# Reading a nanobody interface on thiamin pyrophosphokinase

The surface covered here belongs to a bacterial thiamin pyrophosphokinase, possibly just one domain of it. It combines β-strands with neighboring loops and the end of the chain, and the binder is a 124-residue nanobody.

Target sequence: MPKGQHTVEKDKSYPYISFIPMTDDVELSLAGFKYNLARQMLNIGSTLTISNEIESLQAKVTVHDGLILQIRSTDLN

Starting nanobody: EVQLVESGGGLVRAGGSLRLSCAASLRHEQHEQHVRGWFRQDPGKEREFVAAIQRMRIWKSYPDSVKGRFTISKDNARNAVYLQMNNLKPEDTAVYYCAVIKMTGLAMYLRWYWGQGTQVTVSS

The two are predicted to dock like this:
């Protein structure tokens, strides 16, 4: 996900969404999620991330700076 | 718990090609997903994302700076990933690091594992 605002929607097959910082100094906001963020700073190698779920019909991801990777996943083996 | 071994770096003329390899010693743990990737770093600069691939899906990702020139691939049977680098430019000169990024579906944690790095030098 490049810098900017992005709308994301629920995915029945892959209900979890995670964000991995791909640059240093990523600044990220999340709205409409189970765990929202307001201008959270992340770096490459950070041990803390957000394994999240979308709660709204349309949730918003704002990348204020840096590059972030969106991963959809499920809890099944 | 993860050991990463990189190979394939070296010196090449601009316009040339190199193929990097990264073998990983991975232990299967239930409820774990991971992304395999390549990053690069010049001395005194920040580490730059180059390529990523999710182990269990066909998904791949590249920044614009290498898109169309670099290709990541995987061999799950050998626990290996590769980076094919074509049409190399002097600005591609860097130490290239293989990475494993582990995620658990039950925890909000990333674990980053890095190789030792392999030098790629592109001469004009």

All structures and binding outcomes are computational estimates, and none has been measured. Numbering runs sequentially along each chain rather than following an antibody scheme. Mutations are always in the nanobody, and target residues are identified as such.

Each mutant is built from, and compared with, the reference: the best design so far. The reference changes only where stated. The first is the starting nanobody, which has no reliably modelled binding position.

## CDR3 and the target loop around Thr47

Problem: What does Ile101Val + Leu110Ile, both in CDR3, do?

Solution: Predicted affinity is essentially unchanged. Val101 rests on target Ile20, and Ile110 forms a main-chain hydrogen bond with target Thr47. Both swaps keep an aliphatic side chain, so they may change too little to matter.

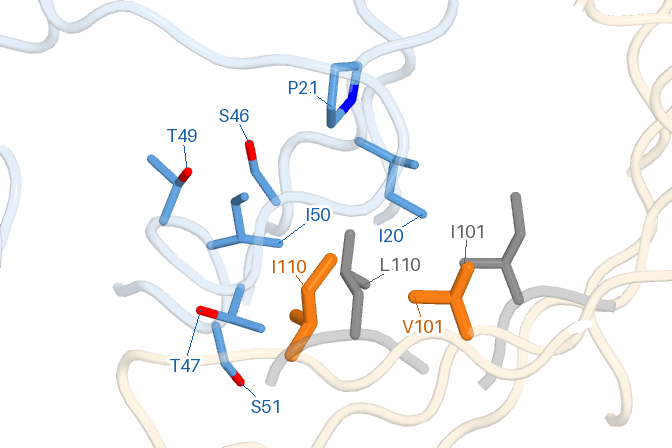
Leu110Ile and Ile101Val near target Ile20, Thr47 and Ile50, with old side chains gray, new ones orange and target residues blue. Each close-up shows one of several predicted models, with close polar atoms joined by dashes; some don't hold up in repeat predictions, and the text doesn't count them.

Problem: How does Trp59Gln in CDR2 + Met108Arg + Leu110Asn in CDR3 compare?

Solution: Predicted affinity increases greatly, and this mutant becomes the reference. It now adopts a defined position, with Asn110 against target Thr47 and Ile50, while Gln59 and Arg108 have no lasting partner. All three mutations replace hydrophobic side chains with polar ones, but their individual contributions cannot be separated.

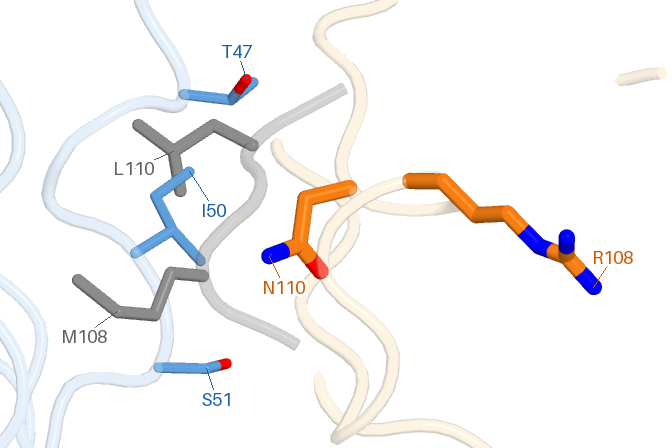
Leu110Asn and Met108Arg, with the two binders superimposed, alongside target Thr47, Ile50 and Ser51.

Problem: What follows from Ile101Val + Thr104Ala + Asn110Ile in CDR3?

Solution: The mutant is a poorer predicted binder. Position 101 still meets target Ile20, but 104 loses its backbone hydrogen bond to target Ser51, and 110 trades target Thr47 and Ile50 for Thr49. Binder Gln54 also loses its bond to the target Arg72 backbone. These rearrangements may share the blame.

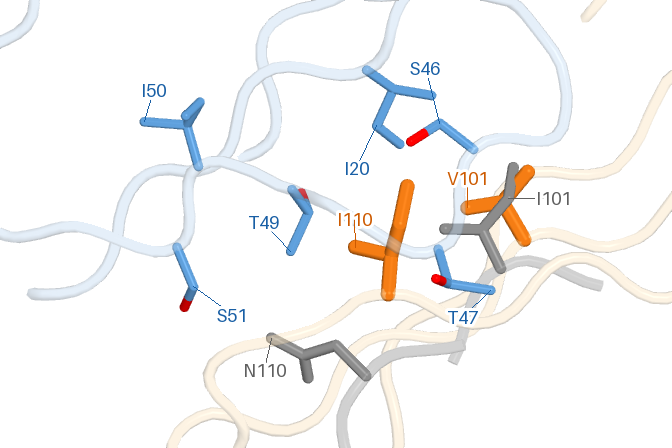
Asn110Ile and Ile101Val near target Ile20, Thr47, Thr49 and Ile50.

Problem: What is the effect of Thr104Asn + Gly105Arg + Trp112Asn in CDR3?

Solution: These mutations are predicted to destabilize the complex severely, leaving no reliable placement. In the reference, Trp112 covers target Ile20, Pro21, Ile44 and Gly45 and hydrogen-bonds to the target Ser46 backbone. Asparagine cannot supply that broad aromatic surface, a plausible cause, although the other two mutations may contribute.

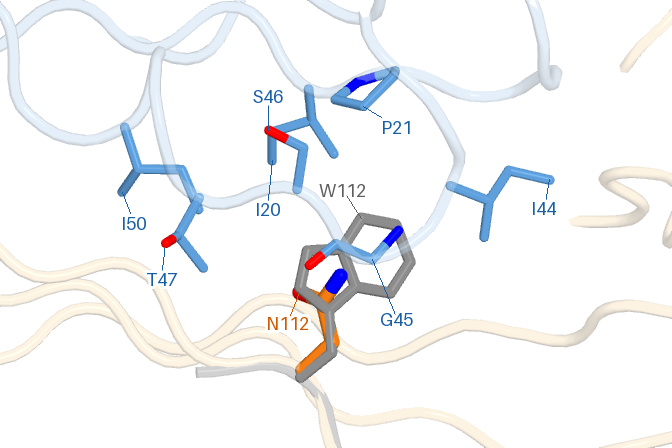
Trp112Asn, overlaid on the reference's position, near target Ile20, Pro21, Ile44, Gly45 and Ser46.

## CDR1 and the target's C-terminus

Problem: Does Glu32Ser in CDR1 make a difference?

Solution: Predicted binding stays about level. Glu32 has no persistent target contact, and the short serine only grazes target Asn77. Removing the negative charge apparently achieves little by itself.

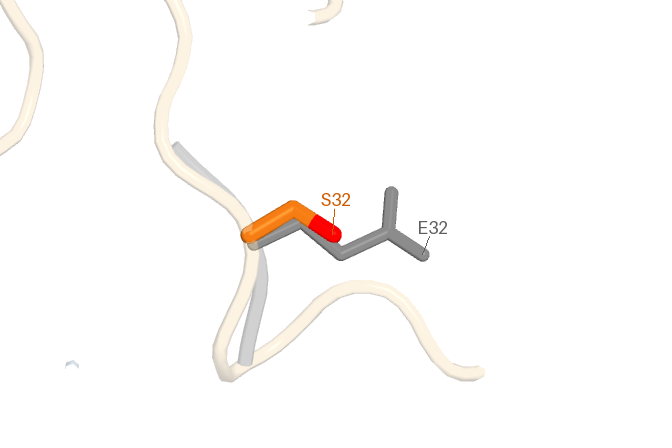
Glu32Ser, with no target residue near enough to be drawn.

Problem: Does Glu32Lys make a difference?

Solution: It is predicted to strengthen binding and becomes the reference. Unlike glutamate, Lys32 lies against target Asn77 and hydrogen-bonds to it through its own backbone. Neighboring binder Gln33 gains a bond to the target Leu76 backbone. Given the serine result, lysine's reach or positive charge probably helps at the target's chain end.

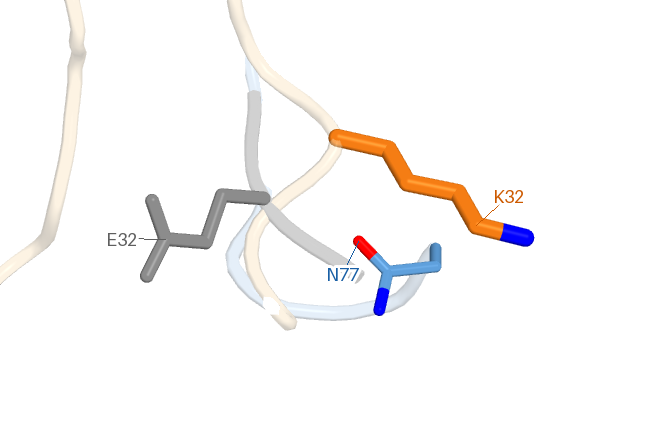
Glu32Lys beside target Asn77.

## CDR2 and CDR3 around the target strands

Problem: How does Lys102Gly + Arg111Ile in CDR3 fare?

Solution: Predicted affinity decreases sharply. Lys102 and Arg111 only brush target Ile50 and Thr47, respectively, and their replacements make no stable contact. Yet the nanobody shifts: its Gln33 leaves target Thr74 and Leu76, and its Thr104 loses the bond to target Ser51. The original residues may support the loop's shape.

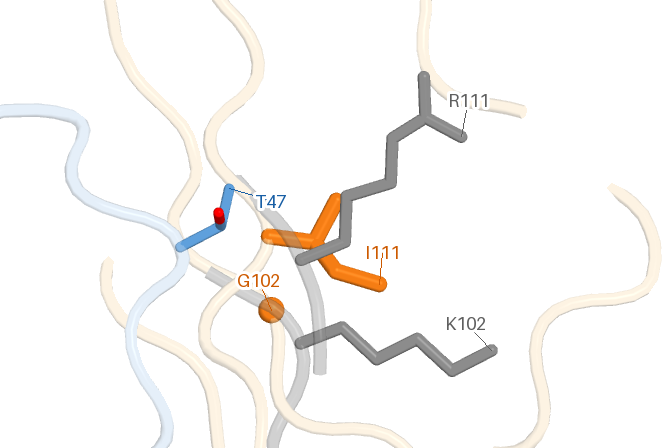
Lys102Gly and Arg111Ile, shown with target Thr47.

Problem: What happens with Arg57Leu in CDR2?

Solution: The mutation is predicted to weaken binding. Arg57 makes only glancing contact with target Arg72, and leucine makes none that lasts. So small a difference does not explain the result well, though leucine does lack arginine's reach and hydrogen-bond donors.

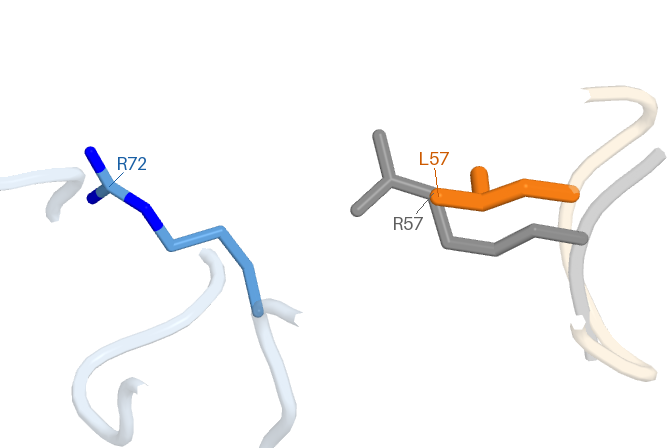
Arg57Leu near target Arg72.

Problem: What about Gln54Thr in CDR2 + Tyr109Ala in CDR3?

Solution: There is no appreciable change in predicted affinity. Thr54 keeps the contact with target Ile71 but drops the bond to the target Arg72 backbone. Binder Gln33 leaves target Thr74 and Leu76 and takes over that bond, perhaps compensating. Position 109 has no steady partner either way.

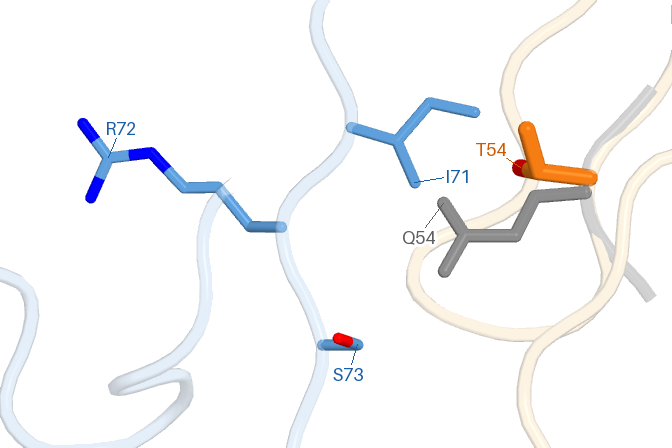
Gln54Thr beside target Ile71, Arg72 and Ser73.

Problem: What results from Met56Glu in CDR2 + Ile101Val in CDR3?

Solution: The pair is predicted to stabilize the complex and is carried forward in the new reference. Val101 settles on target Ile20, which isoleucine only skimmed. Met56 was in faint contact with target Asn77, whereas Glu56 has no regular partner. Binder Phe49 and Ser61 now meet target Leu69, and binder Gln59 bonds to the target Gln70 backbone. This suggests better seating along the strand, though neither mutation can be credited alone.

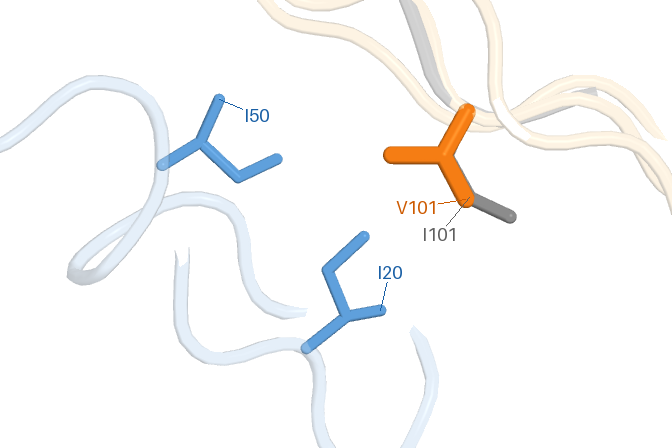
Ile101Val near target Ile20 and Ile50.

Problem: How does Gln54Thr + Arg57Leu in CDR2 + Met103Leu in CDR3 compare?

Solution: This is a much poorer predicted binder. In the current reference, Gln54 and Arg57 both hydrogen-bond to the target Arg72 backbone, and Arg57 also lies on target Tyr14. Both bonds disappear, and Leu57 scarcely reaches the tyrosine. Leu103 keeps target Ile71 but gives up target Ile50. The loss is probably cumulative.

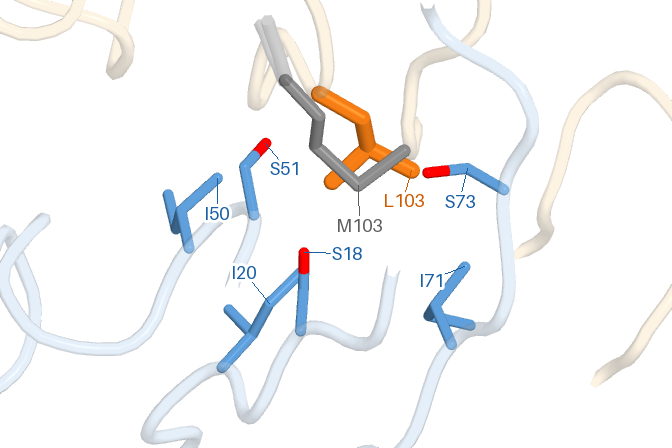
Met103Leu among target Ile20, Ile50, Ser51 and Ile71.

## CDR3 near target Ile50 and Ser51

Problem: What does Met103Leu + Leu106Arg in CDR3 do?

Solution: Predicted affinity decreases substantially. Met103 spans target Ile50 and Ile71, whereas Leu103 packs against neither, making a backbone bond to target Ser51 instead. Contacts with target Leu69 and Gln70 also vanish. Branched leucine may fit less well than flexible methionine. Position 106 has no consistent contact before or after, so its share is unclear.

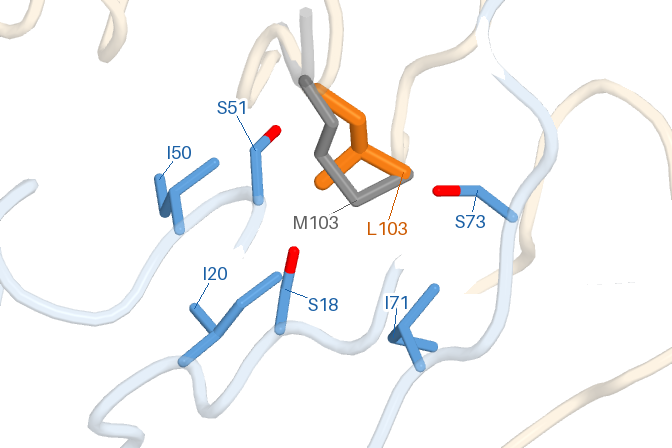
Met103Leu with target Ile50, Ser51 and Ile71.

Problem: What is the effect of Gly105Arg alone?

Solution: It is predicted to destabilize the complex. The Gly105 backbone bonds to target Asp75, while arginine instead packs against and bonds to target Asn77. Binder contacts with target Thr74 and Leu69 are lost. Accommodating a long side chain here may disturb the fit elsewhere.

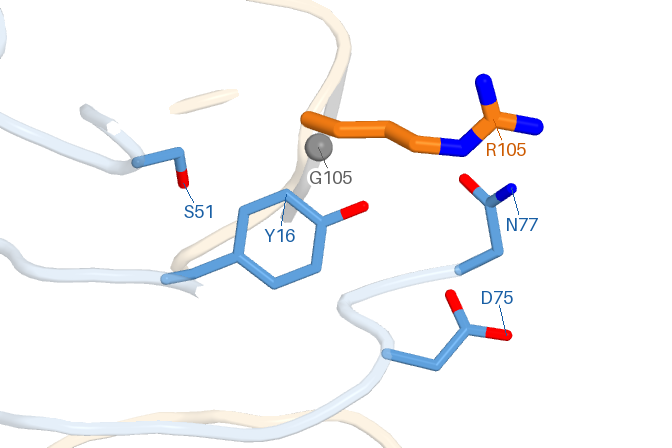
Gly105Arg near target Asp75 and Asn77.

Problem: How does Val35Thr + Ser61His + Met103Arg, one mutation in each CDR, fare?

Solution: The combination is predicted to weaken binding markedly. Thr35 keeps target Ile71 but loses target Ile20, and Arg103 keeps target Ile50 but loses Ile71. His61 meets target Leu69 as serine does, while bonds to the target Gln70 and Arg72 backbones from binder Gln59 and Arg57 break. Placing a hydroxyl and a charge among isoleucines is a likely cost.

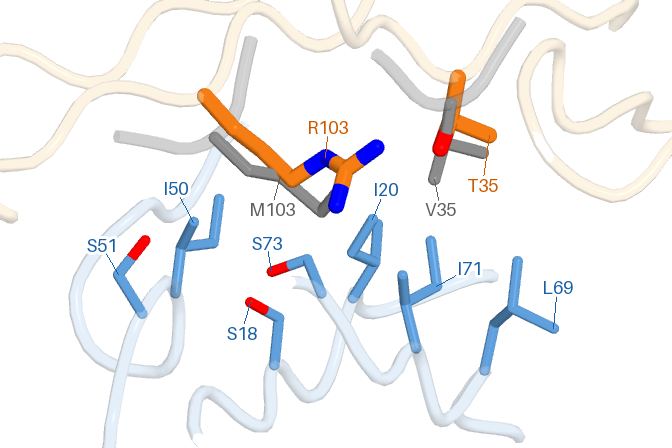
Met103Arg and Val35Thr among target Ile20, Ile50, Leu69 and Ile71.

Problem: What follows from Met103Leu + Tyr109Ala in CDR3?

Solution: Predicted affinity decreases. Leu103 retains target Ile71 and bonds to target Ser51 through its backbone, but again loses target Ile50. Binder Phe49 leaves target Leu67 and Leu69, and binder Gly105 releases target Asp75. Since position 109 remains without a partner, leucine is the likelier, though unconfirmed, cause.

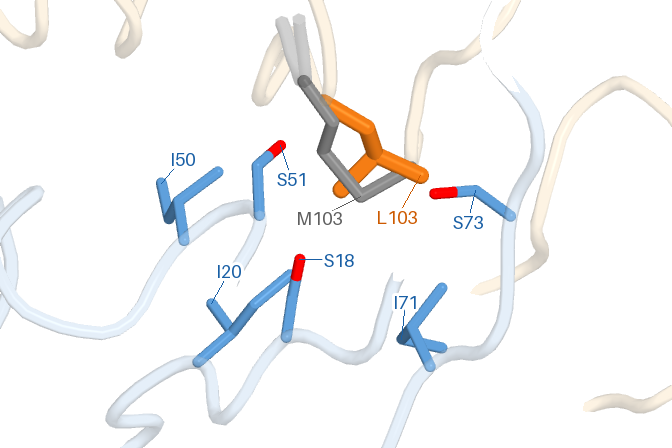
Met103Leu near target Ile20, Ile50 and Ile71.

Problem: What happens with Gln30Asn in CDR1 + Thr104Met in CDR3?

Solution: The mutant is a far poorer predicted binder. Position 30 grazes target Asn77 either way. Met104 also just brushes that residue and lacks threonine's backbone bond to target Ser51. Despite new contacts along target Ser73, Thr74 and Leu76, the packing on target Leu69 and binder Arg57's bond to target Arg72 go. Threonine may help shape this turn.

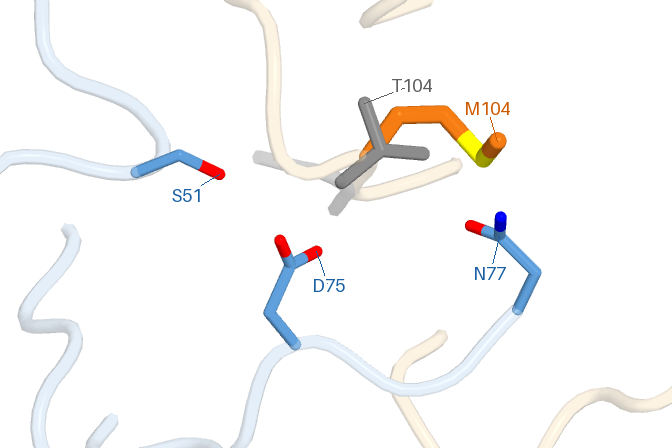
Thr104Met near target Ser51, Asp75 and Asn77.

## CDR2 and the target backbone at Arg72

Problem: What does Gln54Thr do on its own?

Solution: It is predicted to weaken binding. Threonine still meets target Ile71, but the bonds from binder positions 54 and 57 to the target Arg72 backbone are both lost, even as binder Glu56 gains bonds to target Thr74. Threonine is probably too short. Its earlier neutral showing involved another reference and a second mutation, and there Gln33 supplied the missing bond.

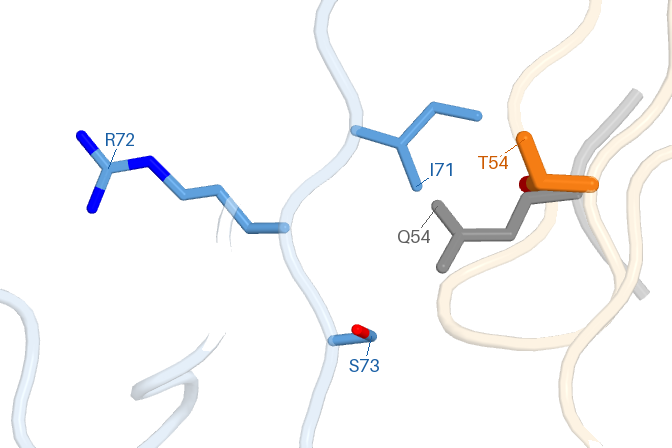
Gln54Thr alongside target Ile71, Arg72 and Ser73.

Problem: How does Gln54Tyr in CDR2 + Val101Trp + Asn110Tyr in CDR3 compare?

Solution: Predicted affinity decreases steeply. Tyr54 lies on target Ile71 and Ser73 without bonding to Arg72. Trp101 moves from target Ile20 to Ile50, and Tyr110 keeps target Ile50 but loses Thr47. The whole nanobody is displaced, suggesting that three added aromatic side chains crowd the interface.

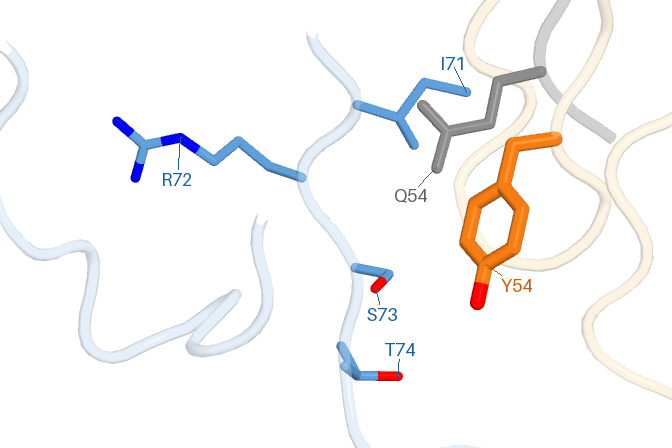
Gln54Tyr near target Ile71, Arg72, Ser73 and Thr74.

Problem: What results from Arg57Ser in CDR2 + Asn110Gly in CDR3?

Solution: The pair is predicted to destabilize the complex considerably. Ser57 loses target Tyr14 and the Arg72 backbone, and Gly110 hardly reaches target Thr47 and Ile50. Contacts with target Leu67, Leu69 and Gln70 also disappear. Shortening both side chains likely removes support from two separate parts of the interface.

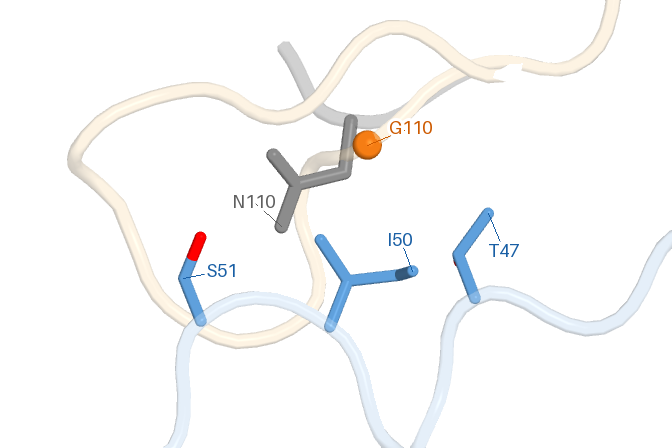
Asn110Gly near target Thr47, Ile50 and Ser51.

## The whole interface

The best design overall carries Glu32Lys + Met56Glu + Trp59Gln + Ile101Val + Met108Arg + Leu110Asn. It is a far better predicted binder than the start, and its interface is modelled with confidence.

Final nanobody: EVQLVESGGGLVRAGGSLRLSCAASLRHEQHKQHVRGWFRQDPGKEREFVAAIQRERIQKSYPDSVKGRFTISKDNARNAVYLQMNNLKPEDTAVYYCAVVKMTGLARYNRWYWGQGTQVTVSS

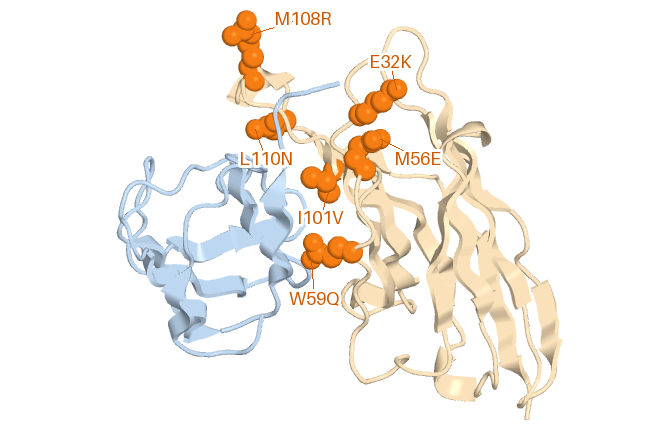
The final complex, with the target pale blue, the nanobody pale orange and side chains that differ from the start as orange spheres.

The predictions favor a closely fitted hydrophobic center. Binder Val35, Val101 and flexible Met103 cover target Ile20, Ile50 and Ile71, and Trp112 supplies a broad ring over target Ile20, Pro21, Ile44 and Gly45. Framework Phe39, Phe49 and Trp114, none of them mutated here, extend this cover across target Met22, Ile44, Leu67 and Leu69.

Around that center, they favor polar side chains long enough to reach the target backbone: Gln54 and Arg57 to target Arg72, Gln59 to target Gln70, and Gln33 to target Leu76. Lys32 suits target Asn77, and Asn110 fits against target Thr47 and Ile50. Compact Thr104 and Gly105 bond through their backbones to target Ser51 and Asp75. Binder Glu46 sits near the like-charged target Asp24 and Asp25, an untested possible liability.

The predictions argue against shortening positions 54 or 57 and against arginine at 105. Evidence from combined mutations also discourages polar or oversized residues in the center, replacing Met103, Thr104 or Trp112, and changing Lys102 and Arg111 together merely because they make little contact.